Mutating a nanobody against a yippee-like protein

The target is a eukaryotic yippee-like protein. The binder is a nanobody, a single antibody domain with three binding loops, CDR1 to CDR3.

Target sequence: MAELLGPRLYSCCNCRNHVAFHDDIISKAFQGRHGRAFLFSHAMNITVGPKEDRHLMTGLHTVADVHCVDCREVLGWKYERAYEASQKYKEGKFILEKSKIVRDNW

Starting nanobody: QVQLVESGGGVVQAGGSLRLSCAASGSGYRIISMAWYRQAPGNVRRLVAAIASRSGSTNYEDSVRGRFTISRDNAENTVSLQMNSLKPEDTAIYYCNVRSLNIRRGLYSESWGQGTQVTVSS

Structure prediction before any mutation:
Amino acid sequence: MAELLGPRLYSCCNCRNHVAFHDDIISKAFQGRHGRAFLFSHAMNITVGPKEDRHLMTGLHTVADVHCVDCREVLGWKYERAYEASQKYKEGKFILEKSKIVRDNW
Amino acid sequence: QVQLVESGGGVVQAGGSLRLSCAASGSGYRIISMAWYRQAPGNVRRLVAAIASRSGSTNYEDSVRGRFTISRDNAENTVSLQMNSLKPEDTAIYYCNVRSLNIRRGLYSESWGQGTQVTVSS
Repeated sequence: MAELLGPRLYSCCNCRNHVAFHDDIISKAFQGRHGRAFLFSHAMNITVGPKEDRHLMTGLHTVADVHCVDCREVLGWKYERAYEASQKYKEGKFILEKSKIVRDNW
Repeated sequence: QVQLVESGGGVVQAGGSLRLSCAASGSGYRIISMAWYRQAPGNVRRLVAAIASRSGSTNYEDSVRGRFTISRDNAENTVSLQMNSLKPEDTAIYYCNVRSLNIRRGLYSESWGQGTQVTVSS
């Protein structure tokens, strides 16, 4: 039986709480407020803030900011709804900004 | 659910100081983070400062950085906000917020204080 070191992780830049698995990245080709962002299928140890509508280049979306559960640092946003059919794959998924996360267990 | 008791609000002249306190009590919960929010009339409640219980890491709104200090007293389970160099723009209702983990259920919850008025006059 093989012993593994565990999955590659991302942690909150401020308090180092674990917030996502590397293997949950759907795409690295997103843009956040302060540079590059990654789309994740799942995020952990986060809370979701109030919903707001946002007009993006790809159409109207409802999003909510995502915060570290421990230190409350804003890490990105969750796509709550996408109104264009081609964008529906984002619903329920998380943007985490590269500047707000650090590699852990790599 | 965690019970919160806030104190320390009031009226102060610009340039003055106030210290807010919030005592948390309850059983069956582990406190994850404690924070202060504020709400000015006609505005949404905004985070002012937070402290993570495990790491002690702090987070501040930009407009208060360097003037406000959040701290936690582990012996009393109390979070404080030391507010120095107060400005009229700091006038708001300040709310204590505690995020906790229900030990038996494994679910996060948040508790809010009743709010305390801080008024900064010229």

The site on the target is mostly loop: Asn14 and Cys15, Asn45, and the stretch Val69, Asp70, Cys71, Arg72 and Glu73. Ile46 and Thr47 lie in a strand. Residues are numbered sequentially along each chain, not by an antibody scheme.

All structures and binding effects here are computed, not measured. Each candidate carries mutations in the nanobody and is compared with the parent, the best design up to that point.

Q: Where does S33A+R99K stand relative to the parent in binding the target?

A: Far behind, by prediction, with no reliable bound structure. In the parent, CDR1's Ser33 hydrogen bonds to the target's Arg72 and the backbone of Asp70. CDR3's Arg99 lies against the target's Thr47 and Val69 and bonds to the Val69 backbone, but also sits near the like-charged Arg72. Alanine removes a hydroxyl, while lysine keeps the charge with fewer hydrogen-bond donors. Either could be responsible.

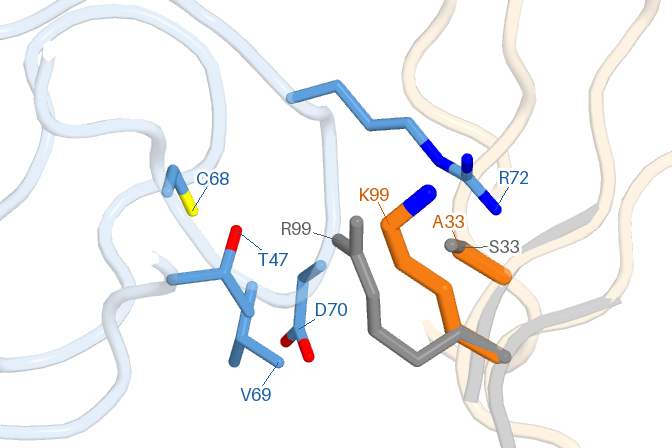
S33A+R99K overlaid on the parent's pose near the target's Thr47, Val69, Asp70 and Arg72, with old side chains gray, new ones orange and target residues blue. The close-ups each come from a single predicted structure, whose polar contacts are dashed; a bond that most other predictions lack is treated as absent in the text.

Q: Does N97G reduce how well the binder holds onto the target?

A: Yes, the predicted hold is greatly reduced, and the complex cannot be modelled with confidence. Asn97 in CDR3 hydrogen bonds to the target's Arg72. Glycine has no side chain to do so and also makes the backbone more flexible, both plausible costs.

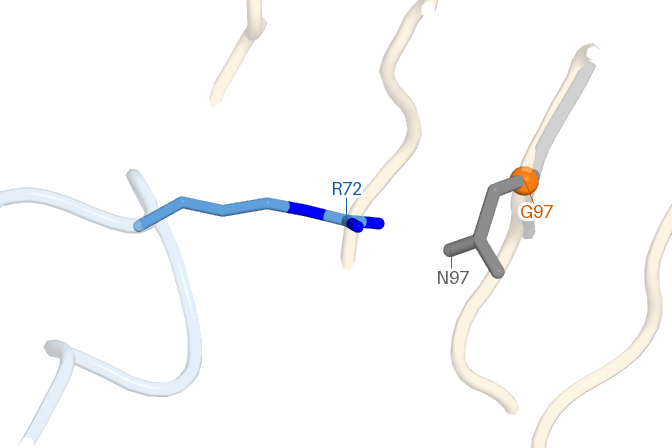
N97G overlaid on the parent's pose beside the target's Arg72.

Q: Is A52H worth pursuing for binding?

A: No, it is predicted to bind far worse, and its placement is uncertain. Ala52 in CDR2 rests against the target's Asp70 and Cys71. A histidine ring probably needs more room than this methyl group occupies.

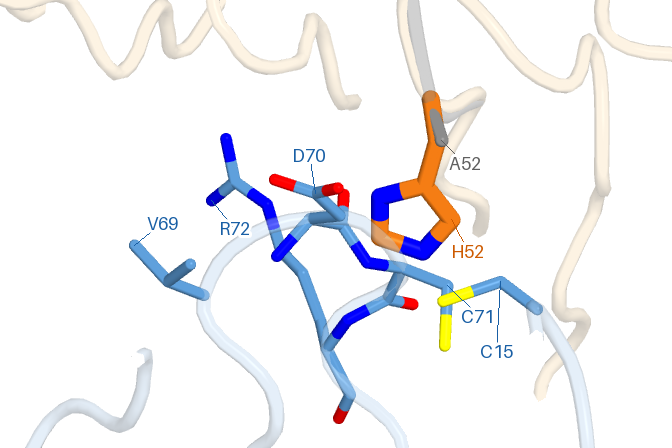
A52H overlaid on the parent's pose near the target's Asp70 and Cys71.

Q: Would dropping N59G from the panel mean missing a better binder?

A: No, predicted binding declines steeply, leaving no dependable model of the complex. Asn59 in CDR2 hydrogen bonds to the backbone of the target's Cys71. Losing its amide likely removes an anchor on that loop.

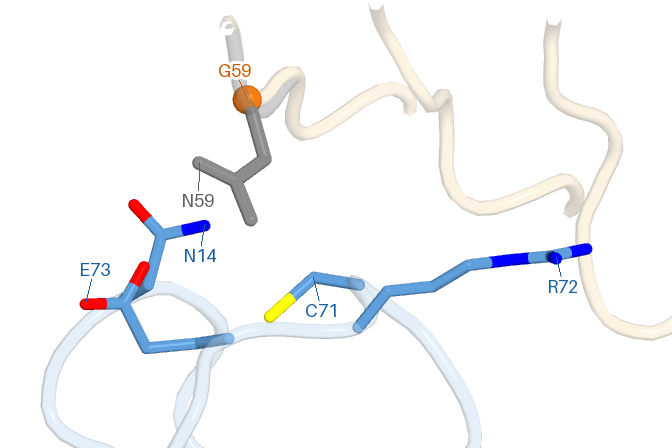
N59G overlaid on the parent's pose near the target's Asn14, Cys71 and Glu73.

Q: How does A35E+A50E compare with the parent?

A: It is computed to fall far behind, without a settled binding position. Ala35 in CDR1 and Ala50 in CDR2 both touch the target's Arg72. Glutamate looks like a natural partner for arginine, but these larger side chains may crowd it, and neighbouring acids are costly to bury. Their separate effects are unknown.

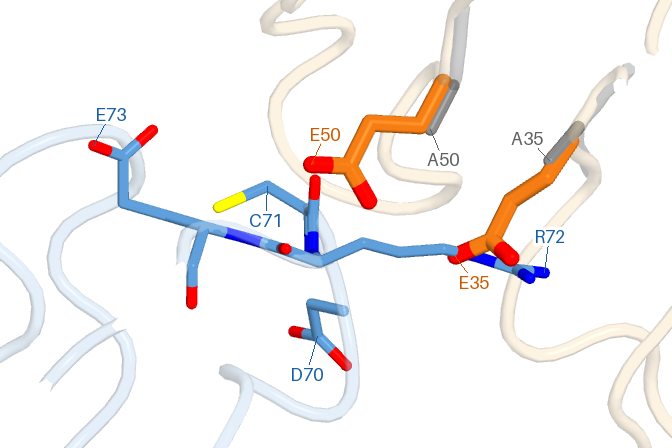
A35E+A50E overlaid on the parent's pose around the target's Arg72.

Q: Does S57A weaken the binder's hold?

A: No, the modelled hold becomes firmer, and this candidate becomes the parent. Ser57 in CDR2 sits against the target's Cys15, and Ala57 does the same, so the contacts alone don't explain the gain. The hydroxyl had no hydrogen bond to the target, and a plain methyl may better suit the fairly nonpolar cysteine.

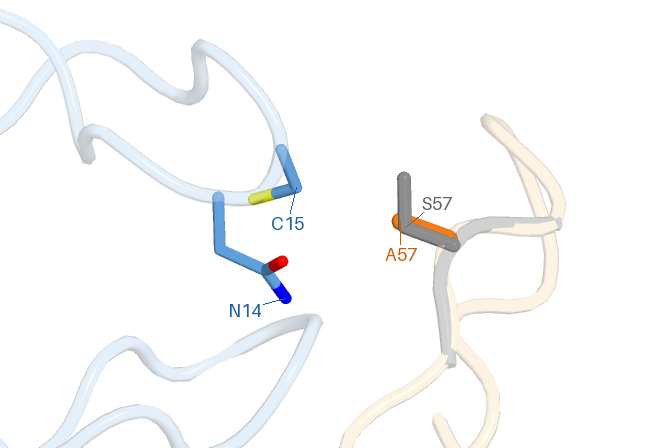
S57A beside the target's Asn14 and Cys15.

Q: Is A50Q worth taking further?

A: No, it is expected to bind far worse than the new parent, and no convincing complex emerges. Ala50 lies against the target's Arg72. Glutamine is uncharged and is the only mutation here, which suggests that added length or polarity is enough to disrupt the fit.

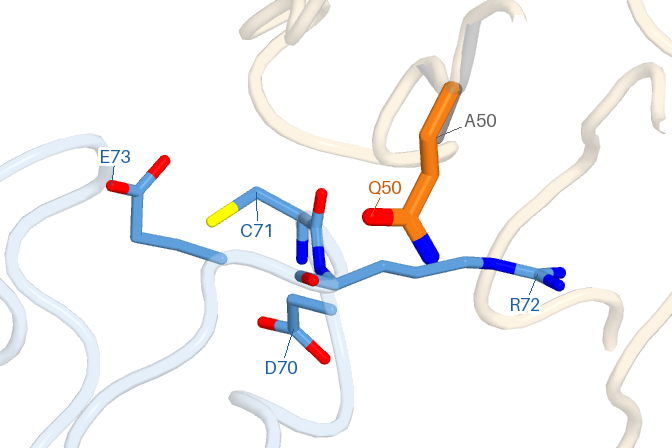
A50Q overlaid on the parent's pose near the target's Cys71 and Arg72.

Q: Would leaving out S33L+G106L mean losing a better binder?

A: No, computed binding drops sharply, and the docking is unreliable. Leucine replaces Ser33's hydroxyl with greasy bulk beside the target's charged Asp70 and Arg72. Gly106 in CDR3 has no lasting contact with the target, making position 33 the likelier cause, though losing a glycine can reshape a loop.

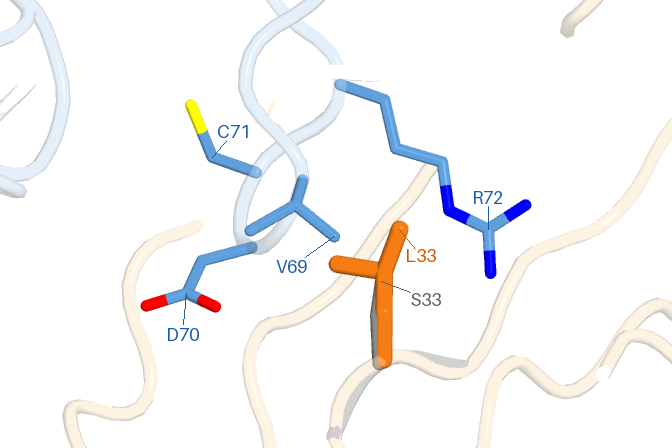
S33L from this candidate, overlaid on the parent's pose near the target's Asp70 and Arg72.

Q: Where does N59S+N97M stand against the parent?

A: Far behind in the prediction, with no trustworthy bound arrangement. The binder's Asn59 bonds to the target's Cys71 backbone, and Asn97 to the target's Arg72. Serine may be too short to reach, and methionine is a poor hydrogen-bond partner. The blame cannot be divided between them.

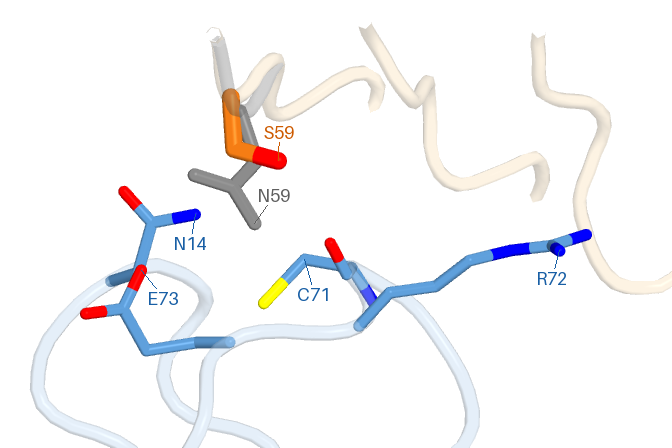
N59S from this candidate, overlaid on the parent's pose near the target's Asn14 and Cys71.

Q: Does A52N+V98P loosen the hold on the target?

A: Yes, the predicted hold is much weaker, and the binding position is unresolved. Asparagine, like histidine earlier, adds polar bulk where Ala52 meets the target's Asp70 and Cys71. Val98 in CDR3 only grazes the target's Arg72, but proline could distort the backbone between the binder's Asn97 and Arg99. Both may contribute.

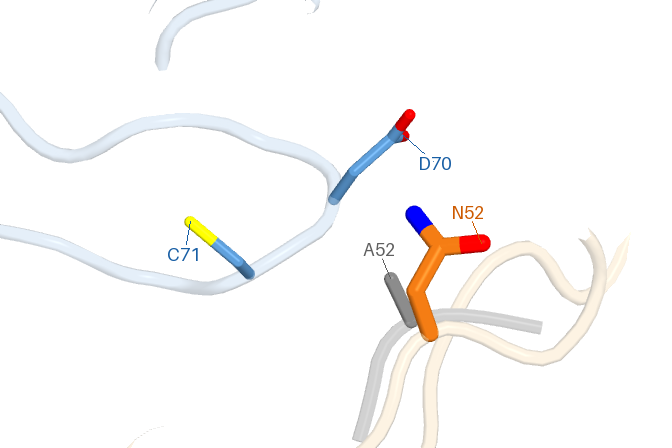
A52N from this candidate, overlaid on the parent's pose beside the target's Asp70 and Cys71.

Q: Is S33G worth pursuing?

A: No, modelled binding is far worse, and the complex is too uncertain to read. This mutation tests position 33 alone. Glycine cannot crowd anything, so the likely costs are added flexibility and the loss of the hydroxyl that serves the target's Asp70 and Arg72 region.

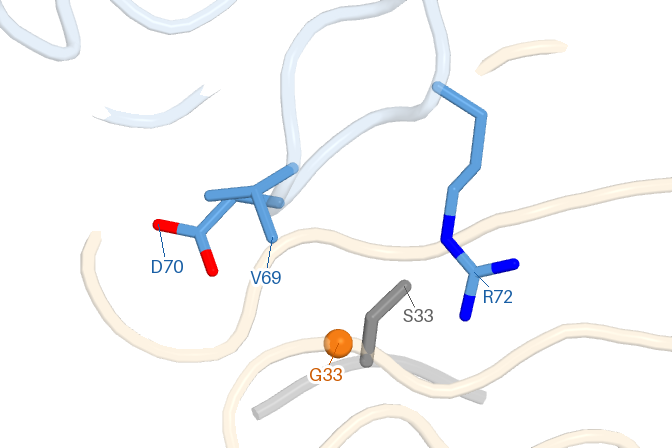
S33G near the target's Val69, Asp70 and Arg72.

Q: Would setting aside A35T+S55A mean passing over a better binder?

A: No, expected binding falls a long way, with no credible docked model. Threonine adds a branched side chain where Ala35 meets the target's Arg72. Ser55 in CDR2 merely brushes the target's Cys15, so crowding at position 35 seems more likely, although neither mutation is tested alone.

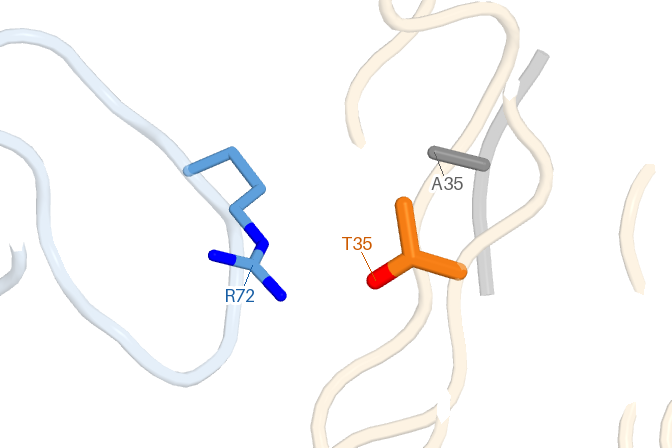
A35T from this candidate beside the target's Arg72.

Q: How does S33F+A50W fare against the parent?

A: It is predicted to be far behind, and the binder finds no well-defined position. Ser33 and Ala50 both contact the target's Arg72. Aromatic rings can stack on arginine, but here they probably overfill the space, and phenylalanine also gives up the serine hydroxyl.

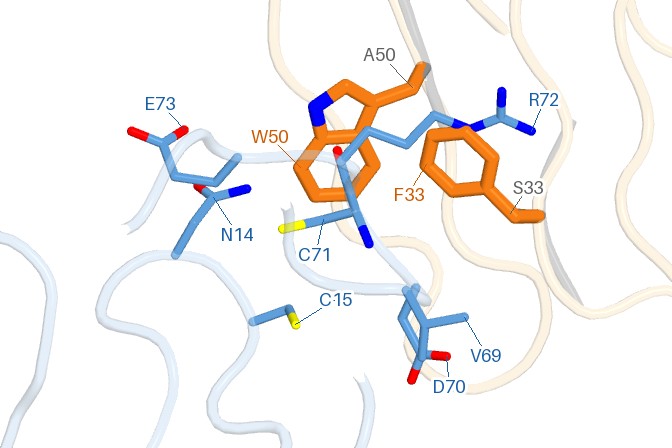
S33F+A50W overlaid on the parent's pose near the target's Asp70, Cys71 and Arg72.

Q: Does I32V+R99L reduce the binder's hold?

A: No, the predicted hold becomes much firmer, and this candidate is the new parent, retaining S57A. In CDR1, Ile32 touched the target's Asp70, whereas Val32 meets Val69, a better match for a nonpolar side chain. Leu99 keeps arginine's contact with the target's Thr47 and Val69. It gives up the bond to the Val69 backbone, but also removes a positive charge near the target's Arg72. Relief of that repulsion plausibly helps, though neither mutation can be credited alone.

Other contacts shift too. The binder's Ser33 now bonds to the backbone of the target's Val69 instead of Asp70. The binder's Ala50 gains contact with Cys71 as Ala52 loses it, and Asn59 settles against the target's Asn14. The framework's Tyr37 loses its hydrogen bond to Arg72.

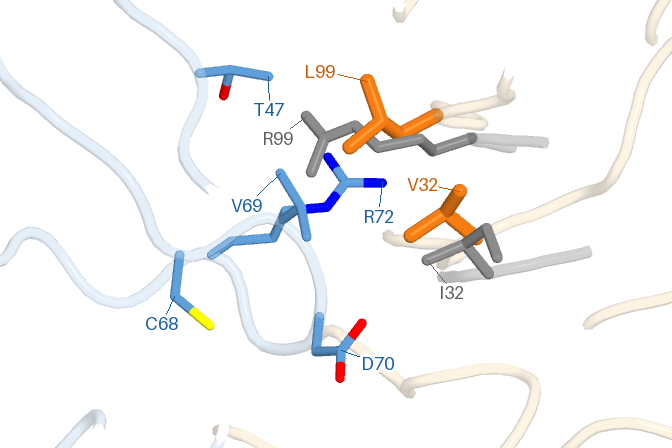
I32V+R99L near the target's Thr47, Val69, Asp70 and Arg72.

Q: Is S33E+A50F worth following up?

A: No, it is computed to bind far worse than this parent, with no dependable complex. Glutamate at position 33 could attract the target's Arg72, but it is longer than serine and would sit by the like-charged Asp70. Phenylalanine probably crowds the target's Cys71 and Arg72, which Ala50 touches. Either could spoil the fit.

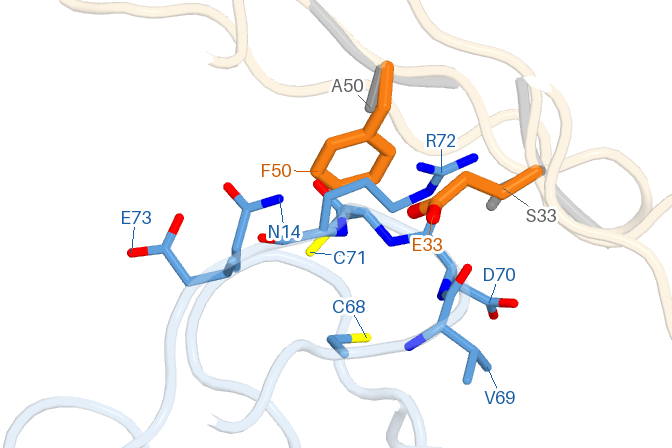
S33E+A50F overlaid on the parent's pose near the target's Asp70, Cys71 and Arg72.

Q: Would dropping M34Y+A50V mean missing a better binder?

A: No, predicted binding declines, though less severely than with the other position 50 candidates. Val50 still contacts the target's Cys71 and Arg72, and Tyr34 in CDR1, like methionine, hardly reaches Arg72. However, the binder's Ala35 and framework Leu47 lose contact with Arg72, and Asn59 with the target's Asn14. Extra bulk from either mutation may nudge the surfaces apart.

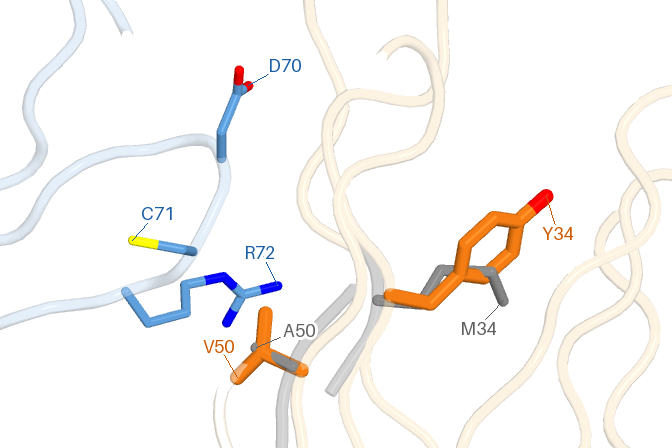
M34Y+A50V near the target's Asp70, Cys71 and Arg72.

Q: Where does S33T+L99I stand relative to the parent?

A: Far behind, according to the prediction, and without a reliable bound structure. Both mutations look mild: threonine keeps the hydroxyl of Ser33, and isoleucine keeps the nonpolar character of Leu99. Yet both branch close to the backbone, which may hinder bonding to the target's Val69 and Arg72 at position 33, or the fit against Thr47 and Val69 at position 99.

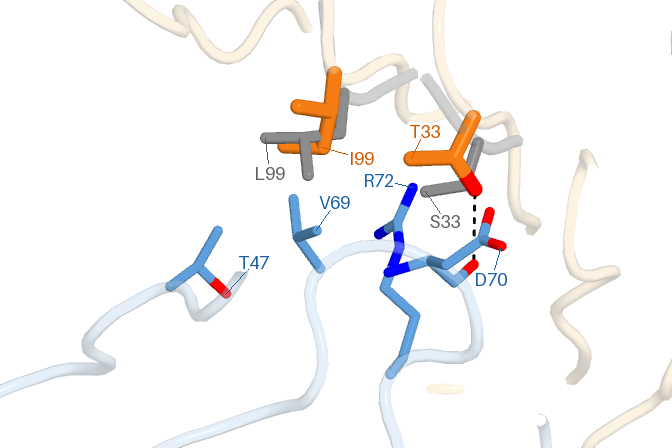
S33T+L99I near the target's Thr47, Val69, Asp70 and Arg72.

The best design overall carries I32V+S57A+R99L. It is predicted to bind far better than the starting nanobody, and its modelled interface is moderately confident.

Final nanobody: QVQLVESGGGVVQAGGSLRLSCAASGSGYRIVSMAWYRQAPGNVRRLVAAIASRSGATNYEDSVRGRFTISRDNAENTVSLQMNSLKPEDTAIYYCNVLSLNIRRGLYSESWGQGTQVTVSS

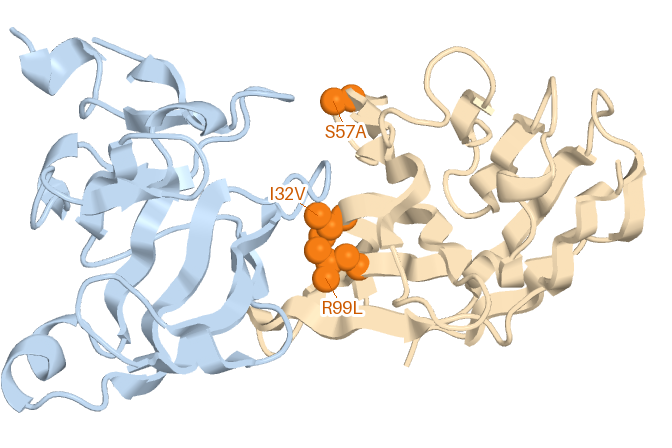
The whole final complex, with the target pale blue, the binder pale orange and the side chains that differ from the start as orange spheres.

Q: What does this target want from a binder?

A: The predictions favor a close fit around the target's loop from Val69 to Glu73, especially Arg72. In the final model, the binder's Ser33 and Asn97 hydrogen bond to that arginine, Glu110 forms a salt bridge with it, and Ala35, Leu47 and Ala50 lie against it. The binder's Asn59 bonds to the target's Cys71 backbone and Glu73, while the backbone of Thr58 bonds to the target's Asn14. Serine at 33 and asparagine at 59 and 97 are worth keeping, since removing any one of these side chains sharply lowers predicted binding.

Binder positions 35, 50 and 52 appear to need alanine's small size, with the clearest evidence at 50 and 52. Toward the edges, the predictions favor nonpolar contact: Ala57 against the target's Cys15, and Val32 and Leu99, tested only as a pair, joining Tyr108 on the patch formed by the target's Val69 and Thr47. They argue against stripping out the polar anchors, against a positive charge at 99, and against forcing larger side chains in around Arg72, even acidic or aromatic ones that would ordinarily suit an arginine.